Substitutions in a minibinder against a peptidase M17 domain

The surface this binder covers combines an exposed strand edge, a hydrophobic patch between strand and helix, and a helical tryptophan flanked by charged residues. It belongs to the peptidase M17 leucyl aminopeptidase N-terminal domain-containing protein from a Deltaproteobacteria bacterium.

The target sequence: MTVESENQPPLRNAALRSADEVLLDSELPSLLVCSIFEDQRPLKGVAGALDWRLKGFLSRFVMNGHITGAHDEFVYVPIKHQGDVRHLMLVGLGAERGRRQSEVMLANLAQRVCAMNFKRVAVSRSSFPFLDESRIKKALKGVEVEITQ

The 92-residue starting binder: SFSAFFNALGAINKILDEGGEDAEEARALKEILLSKAGIIELPDEEFPGEDDEWPPEDADDEVFAKAYRKFEEYEKKHPELYPDPPLAKSRQ

The predicted pose of the binder on its target:
């Protein structure tokens, strides 16, 4: 008889769900926050994987200029999937090499997210690479926060 | 405006959270509000490459570009599946 080891999976990969899985496959849908760079084309990483699950809609919005990835750009994208609405917030990080300060963007994000009154928010780890999980959770006080890949 | 939109969405979400007799009307109002934001409706139909795995993050740009060309070709054949709705956005 073996005990399931679900309490703490290996630190490097089993503890964090992918952003696209949280957005589209979660039974308790909430707001997913994901970042996008102004100059990373094609989309890659988490944004690219998300766009793949979204059948290319994000890349289309980028080509049309609806989403640019400019620093401090916030775009809300409600997605109807299998009779349910999923909620995506895209945060522009500007140029990939620019490495702008994430703390200012976190404060701006928190203001917008808290106004929306979602009980649960998921934040992609890549969205705030210089901040730890406790900082993100503190900024989103009153919201249950999950950190995704 | 952008702030007004999120404040309205927040008020509606609060009513839904409380679950009282106004919840049905709040759900209807939410649908209307989200339509103004430009809801993306993901088609239920299988798309080319739906079962493919996304390229590894360290793959060459050409691998990613090849993956996206499948969607570009499908969009050309089915432009009605790719509407261009407005999106709620703000920028610094």
């Amino acid at each position: 008889m073996t005990v399931e080891s679900e309490n703490q999976p290996p630190l490097r990969n089993a503890a964090l769900r992918s952003a696209d899985e949280v957005l589209l496959d979660s039974e308790l849908p909430s707001l997913l926050v994901c970042s996008i760079f102004e100059d990373q084309r094609p989309l890659k990483g988490v944004a690219g994987a998300l766009d793949w699950r979204l059948k290319g809609f994000l890349s289309r919005f980028v080509m049309n200029g609806h989403i640019t990835g400019a620093h401090d750009e916030f775009v809300y994208v409600p997605i109807k999937h299998q009779g349910d609405v999923r909620h995506l917030m895209l945060v522009g990080l500007g140029a990939e090499r620019g490495r702008r300060q994430s703390e200012v963007m976190l404060a701006n994000l928190a203001q917008r997210v808290c106004a929306m009154n979602f009980k649960r928010v998921a934040v992609s780890r890549s969205s705030f690479p210089f901040l730890d999980e406790s900082r993100i959770k503190k900024a989103l006080k009153g919201v249950e926060v999950e950190i995704t890949q | 405006s952008f702030s007004a939109f999120f404040n309205a969405l927040g008020a509606i979400n609060k009513i839904l959270d409380e679950g009282g007799e106004d919840a049905e009307e709040a759900r209807a109002l939410k649908e209307i509000l989200l339509s103004k934001a430009g809801i993306i409706e993901l088609p239920d139909e299988e798309f080319p490459g739906e079962d493919d795995e996304w390229p590894p993050e360290d793959a060459d740009d050409e691998v990613f570009a090849k993956a996206y060309r499948k969607f570009e070709e499908y969009e050309k054949k089915h432009p009605e599946l790719y509407p261009d709705p407005p999106l709620a956005k703000s920028r610094q």

All structures and binding outcomes here are computational estimates, and none has been measured. Each variant is built on the template, meaning the best design so far, and is compared with it. Substitutions are always in the binder, and the residues they contact are the target's.

Q: What does N7P/A37E/F47I/F71Y do? N7 grazes target A115, A37 rests on Y76 and P78, F47 meets K55, and F71 lies against W52 and K55.

A: Predicted affinity is about the same, so the template stays. E37 has no lasting contact, P7 and I47 keep their partners, and Y71 touches target K55 and G56 while hydrogen-bonding to the W52 backbone. Gains and losses may cancel.

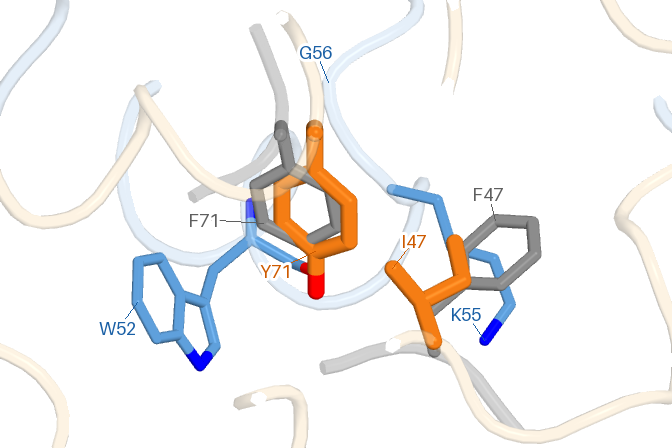
F71Y and F47I near target W52, K55 and G56, with old side chains gray, new ones orange and target residues blue. Here and below, any dashes link polar atoms that lie close in one sampled model; the description keeps to bonds found in a majority of the models.

Q: How does G10V/L42Q/L87V/Q92Y fare? The G10 backbone bonds to target N117, and Q92 touches D72. L42 nestles among target L54, F57, I79 and H81, while L87 covers F61, I67 and V75.

A: It is strongly disfavored by the calculation and is dropped. No reliable binding arrangement emerges, so contacts cannot explain the result, though a polar glutamine in a hydrophobic site is a plausible cause.

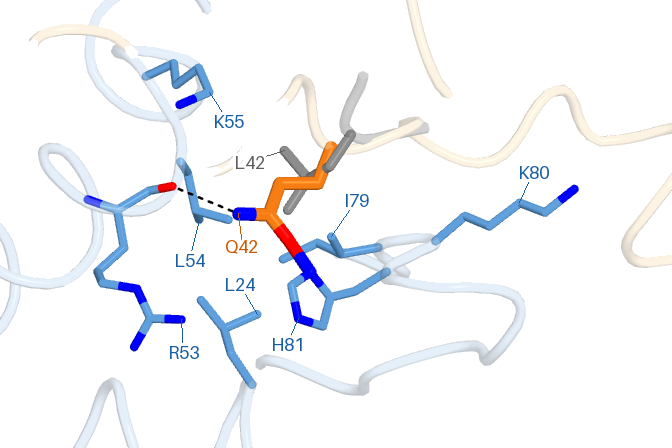
L42Q with target L54, I79 and H81.

Q: What about L42H/D44Y/L81V/L87F? L42 and L87 occupy those same hydrophobic sites, while D44 and L81 only brush target Q82 and F57, respectively.

A: Predicted affinity is far lower. Y44 reaches target H81 and V81 meets F57, but H42 loses F57, I79 and H81, and F87 finds no stable partner. Disrupting both leucine sites probably outweighs the additions.

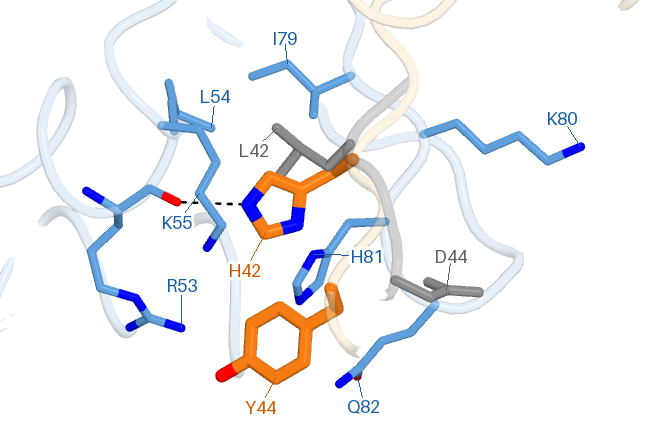
L42H and D44Y beside target L54, K80, H81 and Q82.

Q: What follows from G10A/I39L/W54L/E57D? G10 bonds to target N117, I39 touches P78 and K80, W54 covers G48, A49 and W52, and E57 meets G45.

A: This variant outperforms in silico and becomes the template. A10 rests on target N117, L39 adds I79, and binder L54 keeps A49 and W52. D57 hydrogen-bonds to target K44 and G45, possibly securing its loop, although no substitution can be credited alone.

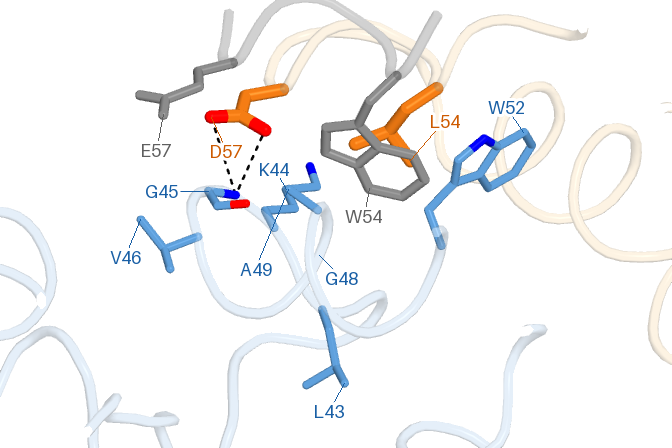
W54L and E57D near target K44, G45, A49 and W52.

Q: How does F6M/I40V/F47L/L54F compare? F6 touches target Y76 and M116, I40 sits on F57, F61, V77 and I79, and F47 meets K55. Binder L54 contacts A49 and W52.

A: It underperforms in silico and is set aside. L47 keeps target K55 and F54 adds G48, but V40 loses V77, and backbone bonds to N117 and K44 disappear. Those losses may together account for the decline.

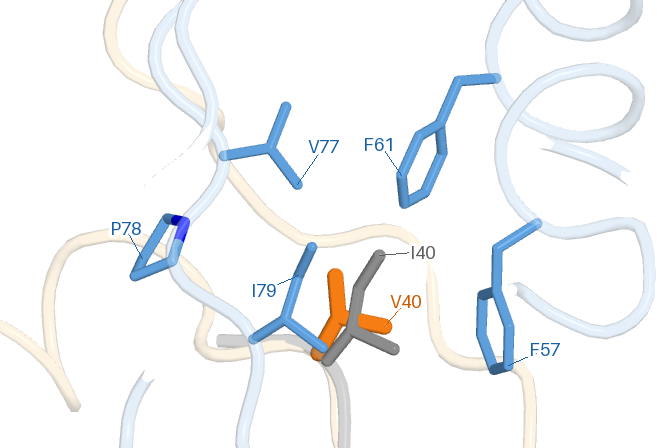
I40V among target F57, F61, V77 and I79.

Q: What happens with F2L/L34F/E41I/L81F? F2 leans on target R112 and M116, L34 on P78 and V85, and E41 on K80, while L81 skims F57.

A: The calculation strongly disfavors it. The binder shifts, leaving L2, F34 and F81 without steady partners and placing I41 on target Y76. Altered side-chain sizes may upset how the first two helices sit.

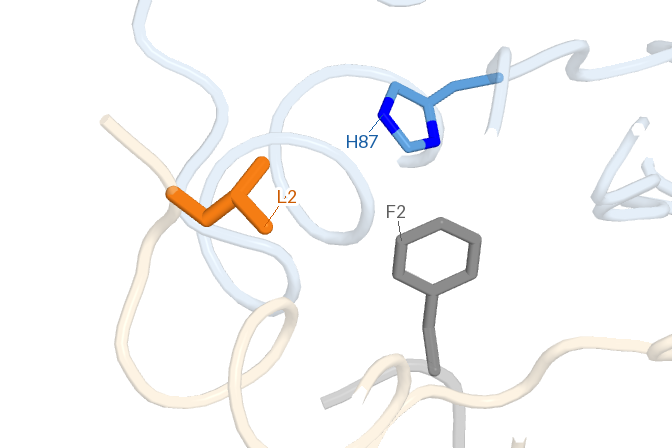
F2L near target H87, with the old binder overlaid on the new pose.

Q: And L34K/F64W/L81M/R91K? Besides the L34 and L81 contacts just described, F64 touches target P42 and K44, and R91 forms a salt bridge with E73.

A: Predicted affinity is much lower, and the binder cannot be placed with confidence. Charge at hydrophobic position 34 or bulk at 64 could be responsible, but there are no contacts to check.

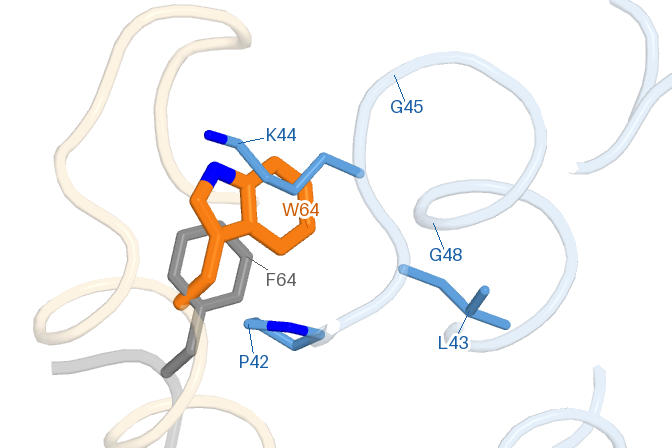
F64W beside target P42 and K44.

Q: What does F6T/A10R/I40F/Y68N bring? F6 contacts target Y76 and M116, A10 meets N117, and I40 sits in the F57 and F61 patch. Y68 touches target W52 and hydrogen-bonds to D51.

A: The calculation finds little difference, and the template stands. T6 trades target Y76 for A115, R10 also reaches A115, and N68 bonds to S59 instead. F40 keeps every isoleucine contact, suggesting that this site has room for a ring.

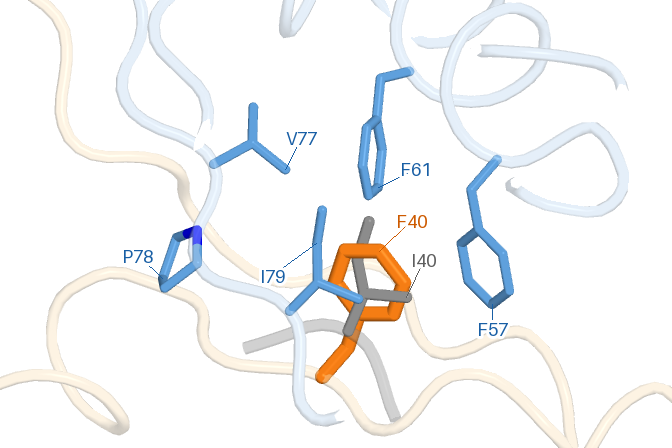
I40F among target F57, F61, V77 and I79.

Q: What does A88M do alone? A88 pairs with target Y76 through backbone hydrogen bonding only.

A: Predicted affinity is higher, and M88 is carried forward. The backbone pairing persists, and the side chain now lies against target Y76. Flexible, nonpolar methionine probably buries aromatic surface that alanine is too short to reach.

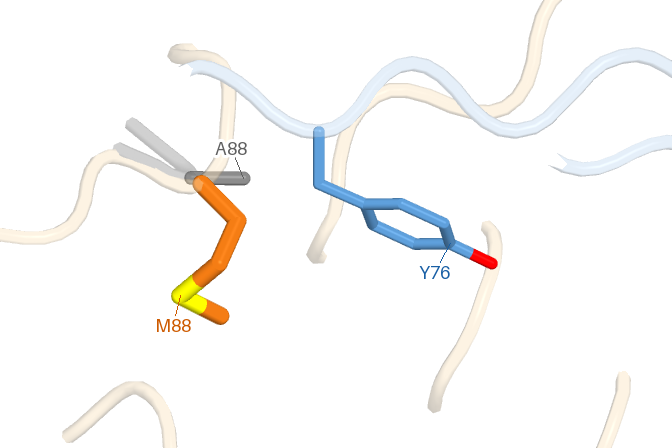
A88M beside target Y76.

Q: How does E50K/F64H/K89R/S90T turn out? E50 grazes target K55, F64 touches P42 and K44, and K89 engages H66, V75 and E73. S90 hydrogen-bonds to target F74 and R112.

A: It is favored by the calculation and becomes the template. R89 keeps the salt bridge to target E73, now also lies against it, and bonds to the backbone of G65 instead of H66. T90 preserves serine's bonds, H64 keeps only P42, and K50 has no steady partner. Arginine's reach and threonine's preference for extended backbones may help, but neither is isolated.

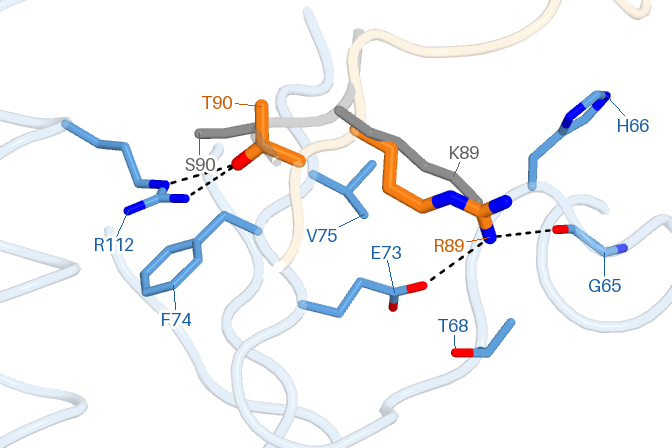
K89R and S90T near target G65, E73, F74 and R112.

Q: What comes of L34N/L42I/A67K/R91K? L34 touches target V85, A67 meets W52, and R91 meets E73. L42 fills its hydrophobic site and pairs with the target K80 backbone.

A: It underperforms by a wide margin in silico. I42 loses target L24, F57 and the K80 pairing. N34 moves to target Y76 and P78, K67 keeps W52, and K91 disengages. Position 42 may need leucine's shape as well as its hydrophobicity, though the other substitutions cloud that reading.

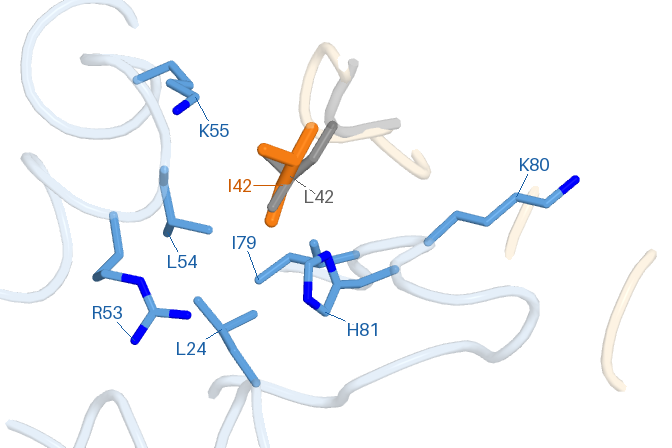
L42I with target L24, L54, I79 and K80.

Q: What is the effect of K70Y? K70, in the third helix, lies against target W52.

A: Predicted affinity is lower, so lysine stays. Y70 makes no lasting contact, although binder D61 gains a salt bridge to target K44. Lysine's flexible chain seems to fit against the tryptophan where a rigid ring does not.

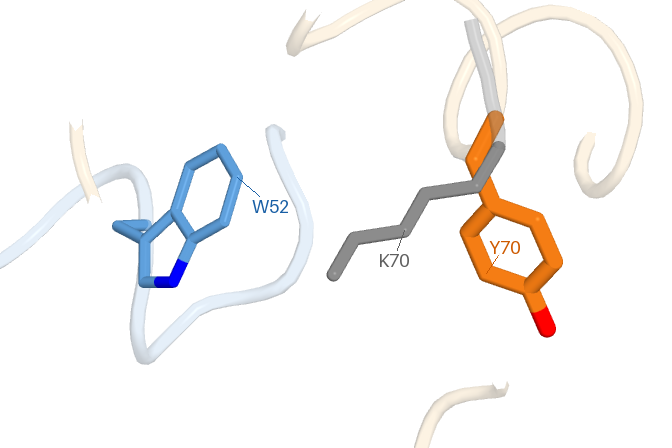
K70Y beside target W52.

Q: Where does L54Y/H64F/M88L/R89K lead? Binder L54 covers target G48, A49 and W52, H64 touches P42, M88 holds Y76, and R89 engages G65, E73 and V75.

A: The calculation disfavors it. Y54 adds a bond to target G45, F64 regains K44, and L88 keeps Y76. However, K89 lacks the E73 salt bridge and binder D57 releases K44, losses that may outweigh the gains.

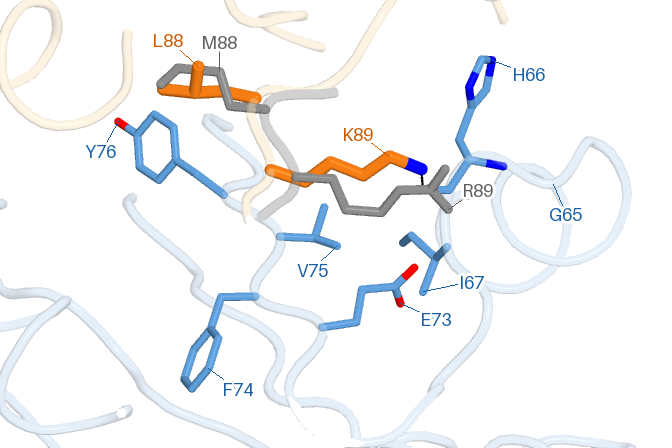
R89K and M88L near target E73, V75 and Y76.

Q: How about L9M/E31D/E41L/Q92E? L9 brushes target Y76 and H87, E31 forms a salt bridge with K80, E41 also touches K80, and Q92 meets D72 and N108.

A: This variant underperforms in silico. L41 keeps target K80, but M9 and D31 have no stable partners, and E92 only skims D72 and R112. Aspartate may be too short for the salt bridge, and target D72 may repel E92.

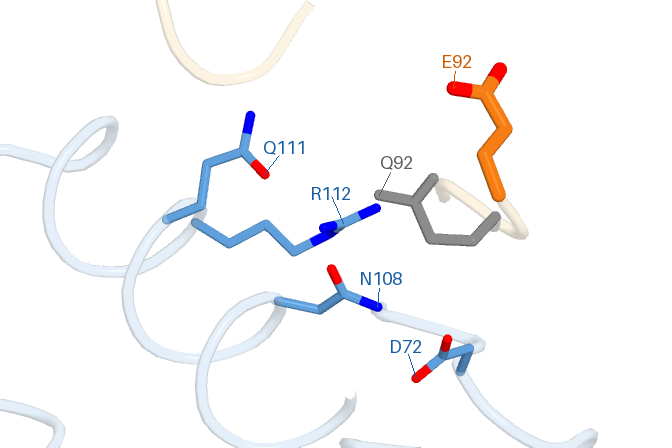
Q92E near target D72, N108 and R112.

Q: What does S3D do? S3, in the first helix, scarcely reaches target A115.

A: Predicted affinity is essentially unchanged, and serine stays. D3 is just as peripheral, which probably explains why the added charge matters little.

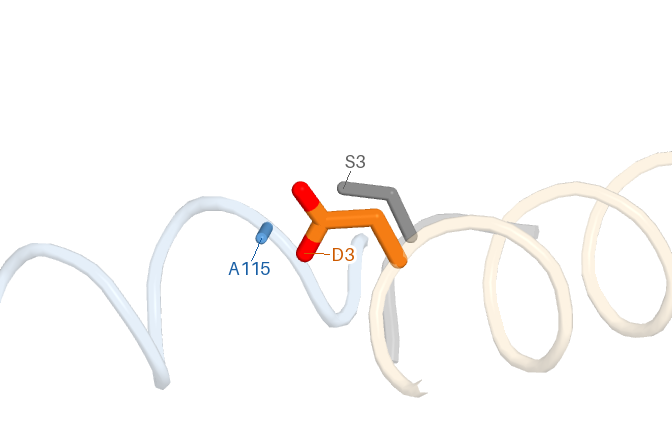
S3D beside target A115.

Q: How does Y82F fare? Y82 rests on target F57 and R60, and its backbone bonds to R60.

A: It performs about equally in silico and is not adopted. F82 keeps both packing partners, although backbone bonds to target R60 disappear. The hydroxyl appears dispensable.

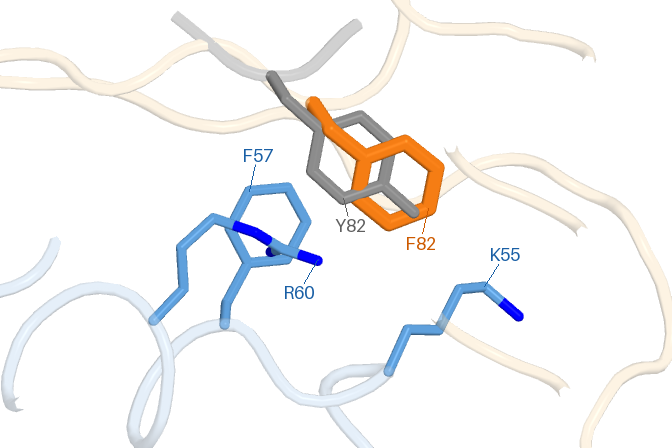
Y82F near target K55, F57 and R60.

The best design overall carries G10A/I39L/E50K/W54L/E57D/F64H/A88M/K89R/S90T. Its predicted affinity is far higher than that of the starting binder, and its interface is modelled with confidence.

Its sequence: SFSAFFNALAAINKILDEGGEDAEEARALKEILLSKAGLIELPDEEFPGKDDELPPDDADDEVHAKAYRKFEEYEKKHPELYPDPPLMRTRQ

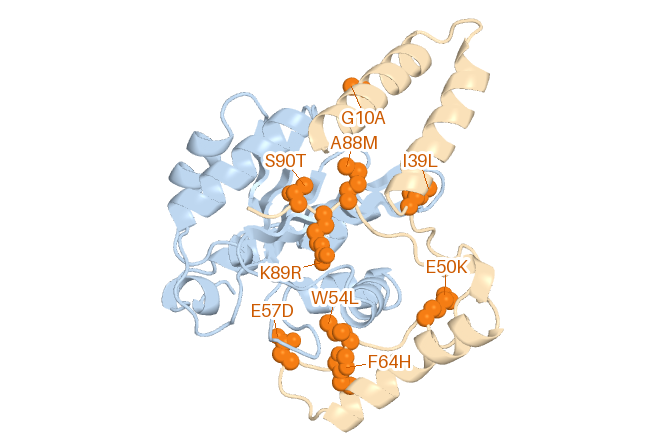
The final complex, with the target pale blue, the binder pale orange and side chains that differ from the start as orange spheres.

The predictions favor a binder that pairs its backbone with the target's strands, through positions 40 and 42 at target P78 and K80, and positions 88 and 90 at Y76 and F74. Hydrophobic side chains accompany this pairing: leucine at 42 and 87, isoleucine or possibly phenylalanine at 40, and methionine at 88, the only gain traced to a single substitution. First-helix phenylalanines cover target Y76 and M116, while binder L54, Y68, K70 and F71 surround target W52.

Around that core, the favored design places D57 at target K44 and G45, E31 at K80, R89 at E73 and T90 at R112. The calculations argue against tyrosine at 70. They also suggest leaving binder L34, L42, L81, L87 and R91 alone, since every variant that changes one has far lower predicted affinity, although those substitutions always come in groups and the blame cannot be assigned to any one.